# Changes to a nanobody aimed at an RNase H type-1 domain-containing protein

The target was an RNase H type-1 domain-containing protein from unclassified Elusimicrobiota.

Target sequence: MKKEKKLRIFIDGGSRGNPGHGACGAVFYGASGAVLSEEGKYLGRCTNNFAEYSGLRLALASAARIGAEELEIFSDSELLVKQYNGEYRVKDAALASMMEVIRTAAAGFKAVSLAHVPRAKNKEADRLVNRILDNARHAAPALDKTLAEENAPASKQAELF

Starting nanobody, numbered sequentially along the chain: EVQLVESGGGLVQPGGSLRLSCTTSTSLIFDLDIGWYRQAPGKQRELVASIFGDGSTEYADSMKGRFTISRDNARNTVFLEMNNLTTEDTAVYYCNAREYTADVEVDDYWGQGTQVTVSS

None of these binders was made or tested; all structures and binding effects are computed predictions.

## Val104 to Leu

At first look, changing Val104 to Leu in the binder's CDR3 seemed neutral for predicted binding. Valine had packed against the target's Tyr42, Ala136 and Ala139. In a shifted pose, the longer leucine kept Tyr42 and Ala136 but traded Ala139 for Asn135, apparently an even exchange. The starting design remained the current lead.

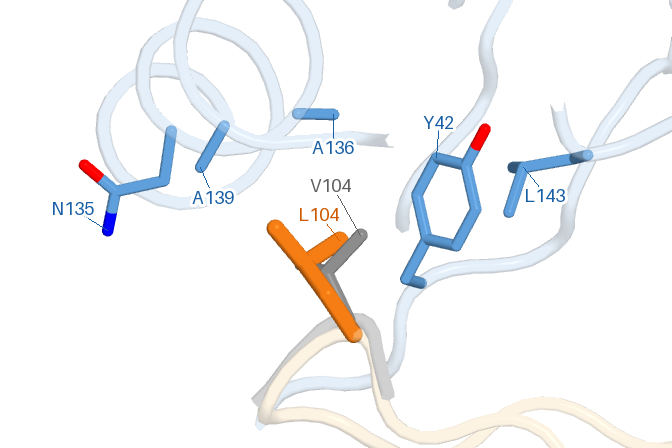
Val104 to Leu, with the old side chain gray, the new one orange, and target residues including Tyr42, Asn135, Ala136 and Ala139 blue. Only one of the repeated predictions is pictured each time, with dashes for its possible hydrogen bonds; only those that persist from model to model count as bonds in the text.

## Thr101 to Trp

In the Thr101 to Trp candidate, predicted binding was far weaker than in the current lead. This CDR3 threonine had only grazed the target's Tyr42, and with tryptophan no reliable pose emerged. The bulky ring may have disturbed the loop, but there were no contacts to confirm that. Threonine stayed.

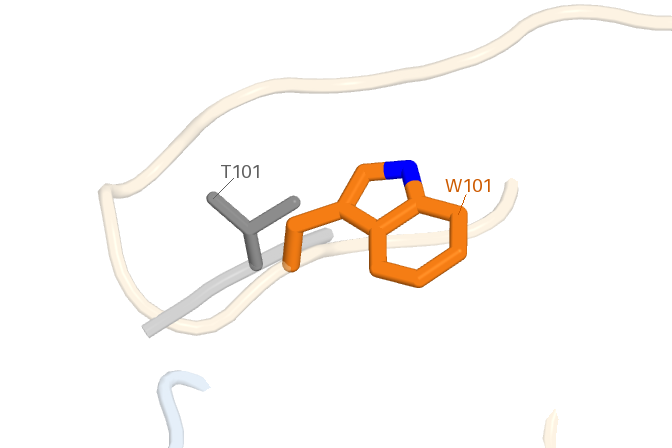
Thr101 to Trp, with no target residue near enough to be drawn.

## Asp108 to Arg

With Asp108 to Arg in CDR3, the binder's modelled hold was essentially unchanged. Aspartate had brushed the target's Ala154, whereas arginine formed a salt bridge with the target's Glu150. However, the pose moved and the binder's Asp31 lost its bridge to the target's Lys41, perhaps cancelling the gain. The change was not kept.

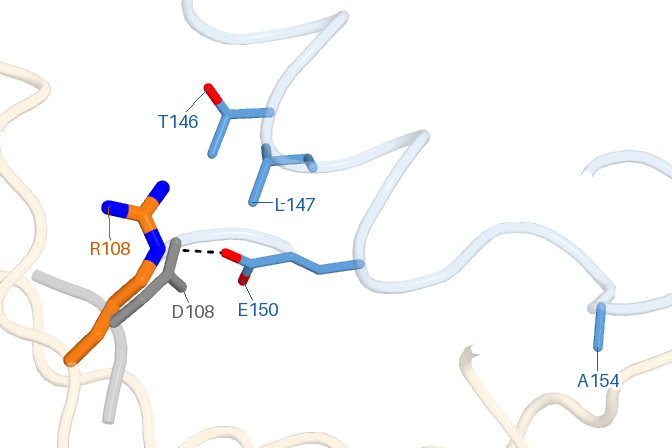
Asp108 to Arg, beside the target's Thr146, Leu147, Glu150 and Ala154.

## Gly53 to Ser

Changing Gly53 to Ser in CDR2 weakened predicted binding. Glycine had made slight contact with the target's Phe50 and Ala94. Serine packed against Phe50, but the binder's Phe30 came away from the target's Val101. Even a small side chain may have crowded this spot, and glycine was retained.

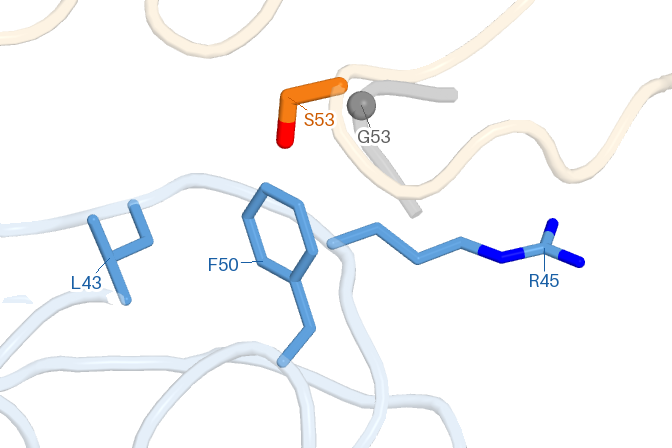
Gly53 to Ser, beside the target's Leu43, Arg45 and Phe50.

## Asp54 to Ile

On a first reading, Asp54 to Ile in CDR2 was predicted to hurt binding badly. Aspartate had rested against the target's Cys46 and Phe50 and hydrogen-bonded to the backbone of its Thr47. Isoleucine's side chain cannot make that bond, which may explain why the model found no dependable pose. Aspartate stayed.

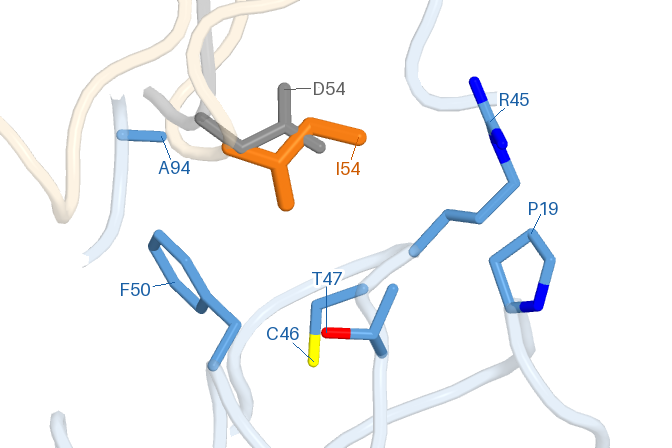
Asp54 to Ile, among target residues including Cys46, Thr47 and Phe50.

## Leu28 to Tyr and Val104 to Leu

The candidate combining Leu28 to Tyr with Val104 to Leu was predicted to bind more strongly than the current lead, and replaced it. In CDR1, Leu28 had packed against the target's Val101; tyrosine added the target's Arg57, whose flat, charged end can suit an aromatic ring. Leu104 again exchanged the target's Ala139 for Asn135. The pose shifted, and the binder's Asp31 lost its salt bridge to the target's Lys41. Since Leu104 alone had been neutral, Tyr28 probably supplied the gain.

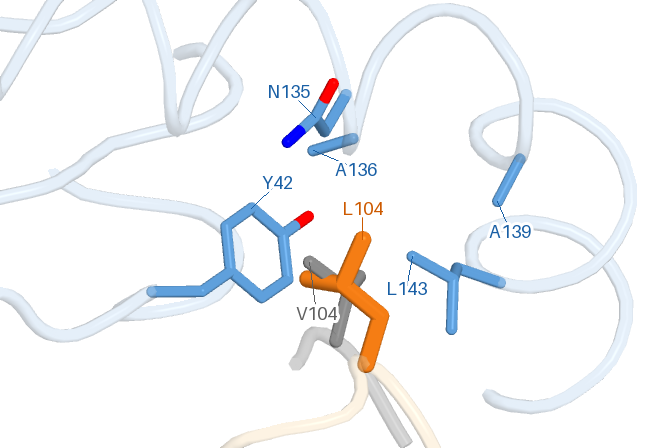
Val104 to Leu in the paired candidate, beside the target's Tyr42, Asn135, Ala136, Ala139 and Leu143.

## Tyr28 to Pro

With Tyr28 to Pro, the modelled hold loosened greatly. Tyrosine had packed against the target's Arg57 and Val101, while proline barely reached Arg57. As the pose moved, the binder's Asp54 gained packing with the target's Thr47, but its Glu58 lost packing with the target's Arg45. Proline was probably too short and restrictive for this part of CDR1, and was dropped.

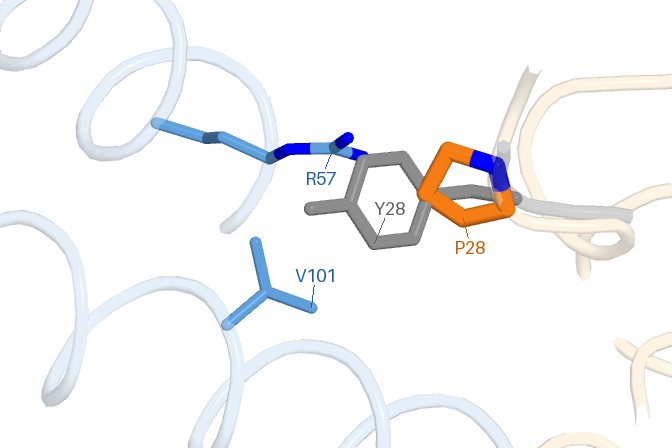
Tyr28 to Pro, beside the target's Arg57 and Val101.

## Asp54 to Met

Changing Asp54 to Met sharply weakened predicted binding. The binder adopted a different pose, in which methionine lay against the target's Lys41, Leu43, Phe50, Ser54, Arg57 and Leu58. This new packing did not make up for leaving the original arrangement. Like isoleucine, methionine could not supply the side-chain bond to the target's Thr47 backbone, suggesting that aspartate helped position the binder. It was retained.

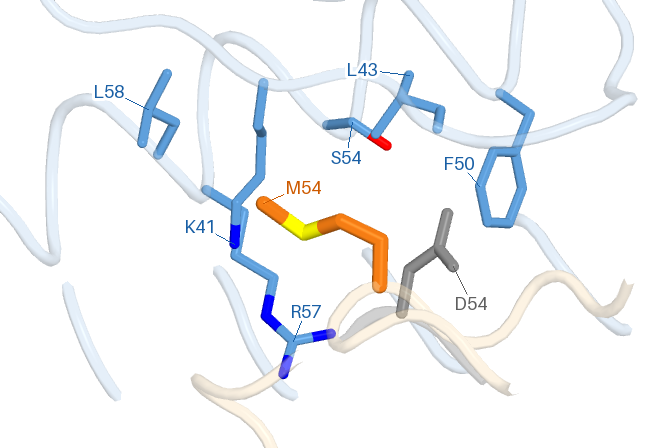
Asp54 to Met, with the old binder laid onto the new pose, beside the target's Lys41, Leu43, Phe50, Ser54, Arg57 and Leu58.

## Tyr28 to Phe

At first glance, Tyr28 to Phe seemed to hurt predicted binding. The ring still packed against the target's Arg57 and Val101, but the pose shifted and the binder's Phe30 lost both those partners, although its Asp31 recovered the bridge to the target's Lys41. Tyrosine's hydroxyl may have helped seat the loop, though no hydrogen bond from it was identified. Tyrosine stayed.

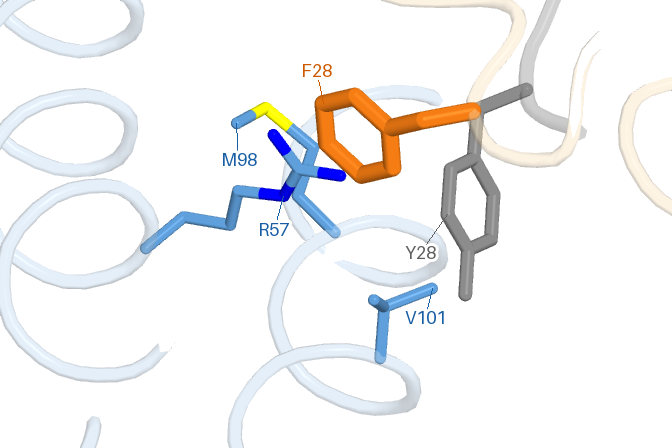
Tyr28 to Phe, beside the target's Arg57, Met98 and Val101.

## Asp33 to Val

In the Asp33 to Val candidate, computed binding was stronger, and it became the current lead. This CDR1 aspartate had made no consistent target contact, and valine only brushed the target's Leu43.

More happened elsewhere as the pose adjusted. The binder's Glu99 gained a salt bridge with the target's Lys41, and its Asp31 packed against that lysine while losing its bridge to the target's Arg57. The binder's Phe30 left the target's Arg57 and Val101 and picked up Ala94. Removing an unpaired charge near a hydrophobic residue may have allowed a better overall fit.

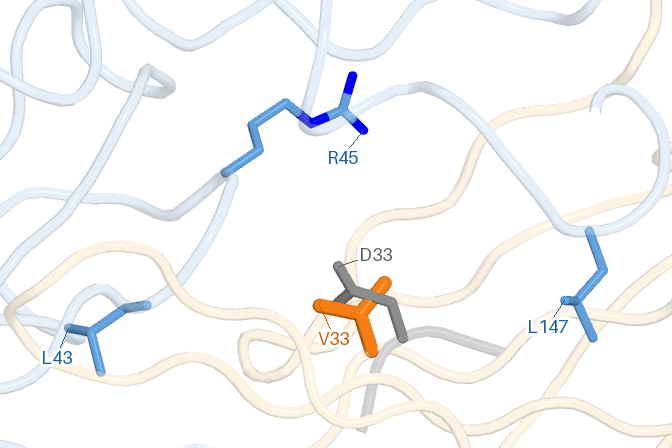
Asp33 to Val, near the target's Leu43, Arg45 and Leu147.

## Tyr28 to Pro and Thr57 to Leu

With Tyr28 to Pro and Thr57 to Leu together, the predicted hold became much looser. Proline only skimmed the target's Arg57 and Val101, where tyrosine had packed. In CDR2, Thr57 had grazed the target's Arg45, and Leu57 hydrogen-bonded to it through its own backbone.

In the shifted pose, the binder's Phe30 and Asp31 regained the target's Arg57, and Phe30 also regained Val101, but their packing against the target's Phe50, Ala94 and Lys41 was lost. Proline's earlier result made it the likelier cause, though Leu57 was never tried alone. Neither change was kept.

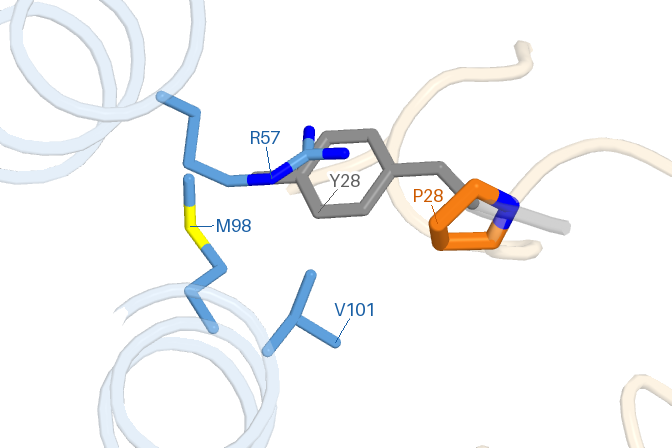
Tyr28 to Pro in the paired candidate, beside the target's Arg57, Met98 and Val101.

## Leu104 to Met

Changing Leu104 to Met weakened predicted binding. Methionine touched the same target residues, Tyr42, Asn135 and Ala136. However, the binder's Thr101 lost a backbone-to-backbone hydrogen bond with Tyr42, and its Ala102 lost packing against the target's Gly40. The flexible, unbranched side chain may have supported CDR3 less well against this strand. Leucine stayed.

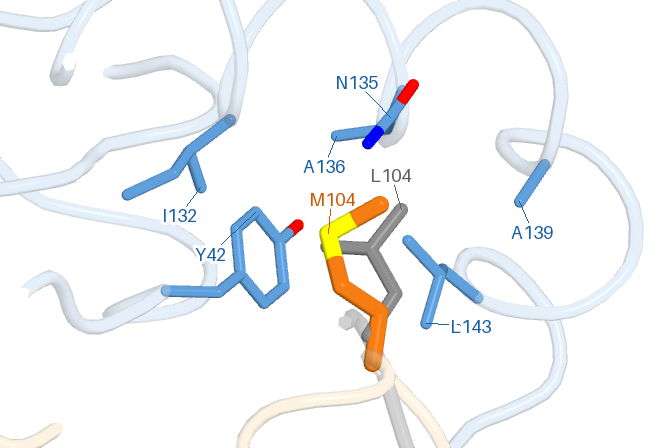
Leu104 to Met, among target residues including Tyr42, Ile132, Asn135 and Ala136.

## Leu104 to Arg

On first inspection, Leu104 to Arg was predicted to do binding considerable harm. Arginine kept the target's Tyr42 and Ala136 but lost Asn135. The pose shifted, restoring the bridge from the binder's Asp31 to the target's Arg57, but the binder's Thr101 again lost its bond to Tyr42 and its Ala102 left the target's Ile132. A long, charged side chain probably suited this largely nonpolar patch poorly, and it was discarded.

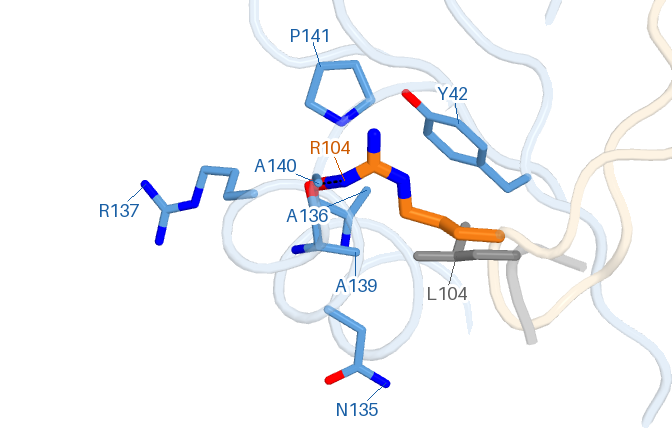
Leu104 to Arg, among target residues including Tyr42, Asn135, Ala136 and Ala139.

## Tyr28 to Leu

In the Tyr28 to Leu candidate, modelled binding was far weaker than in the current lead. The restored leucine scarcely touched the target's Arg57 and missed Val101. Although the binder's Asp31 regained its bridge to Arg57 in the altered pose, its Phe30 lost the target's Ala94 and its Thr101 lost the bond to the target's Tyr42. This supported crediting the earlier gain to tyrosine, which stayed.

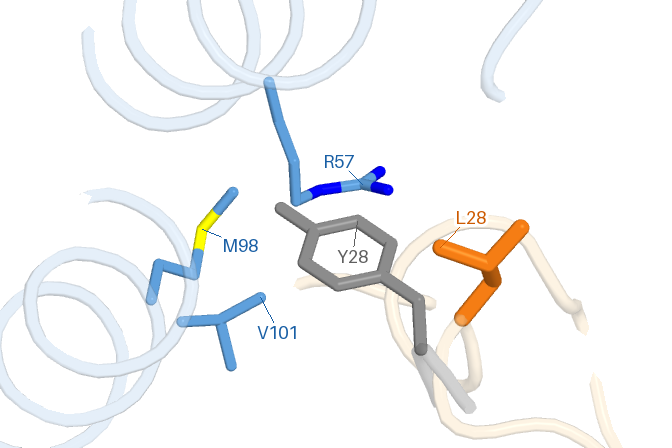
Tyr28 to Leu, beside the target's Arg57, Met98 and Val101.

## Ser50 to Val

With Ser50 to Val in CDR2, the predicted hold tightened, and the change was kept. Serine had had no stable target partner, whereas valine packed against the target's Leu143. The pose shifted and the framework gained contacts: the binder's Tyr37 hydrogen-bonded to the backbone of the target's Asp144, and the binder's Arg45 made packing and a backbone-to-backbone bond with the target's Leu147. A hydrophobic seat for Leu143 plausibly helped this target loop settle against the nanobody.

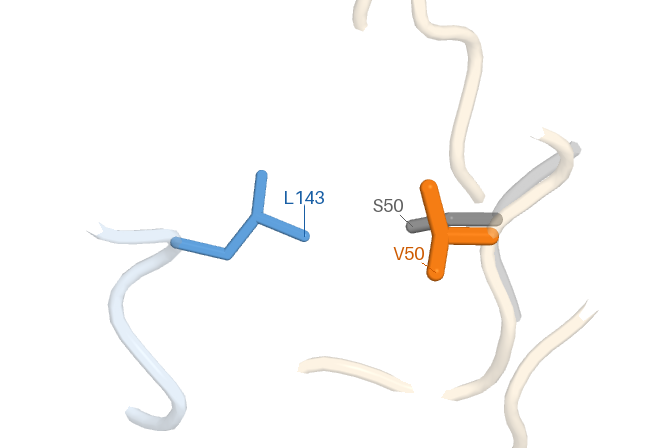
Ser50 to Val, beside the target's Leu143.

## The resulting design

The best design carried Leu28 to Tyr, Asp33 to Val, Ser50 to Val and Val104 to Leu. It was predicted to bind far better than the starting nanobody, with a confidently modelled interface.

Final sequence: EVQLVESGGGLVQPGGSLRLSCTTSTSYIFDLVIGWYRQAPGKQRELVAVIFGDGSTEYADSMKGRFTISRDNARNTVFLEMNNLTTEDTAVYYCNAREYTADLEVDDYWGQGTQVTVSS

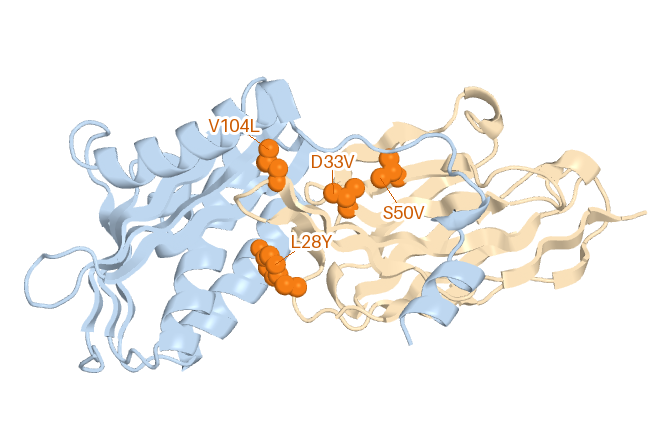
The whole final complex, with the target pale blue, the binder pale orange, and side chains differing from the start as orange spheres.

## What this target wants from a binder

In CDR1, the predictions favored tyrosine at 28 against the target's Arg57 and Val101, and valine over an unpaired aspartate at 33. Alongside them, the binder's Phe30 covered the target's helical residues Phe50, Ala94, Ser97 and Met98, although no alternative was tried.

In CDR2, they favored a small hydrophobic residue at 50 for the target's Leu143, glycine at 53, and aspartate at 54 to bond with the target's Thr47 backbone. The binder's Phe52, Ser56 and Glu58, also never varied, met the target's Arg45 with an aromatic ring, a hydroxyl and a negative charge.

In CDR3, they favored a branched, nonpolar residue at 104 and a loop lying along the target's strand, with the binder's Glu99 paired to the target's Lys41, its Tyr100 packed against Tyr42 through Gly44, and its Thr101 backbone bonded to Tyr42. The framework's Tyr37, Arg45, Leu47 and Trp110 held the target's stretch from Asp144 to Pro153.

The predictions argued against proline, leucine or phenylalanine at binder position 28, serine at 53, hydrophobic replacements at 54, tryptophan at 101, and methionine or arginine at 104. They also cautioned against judging a change by its new contacts alone, since these often came with losses elsewhere.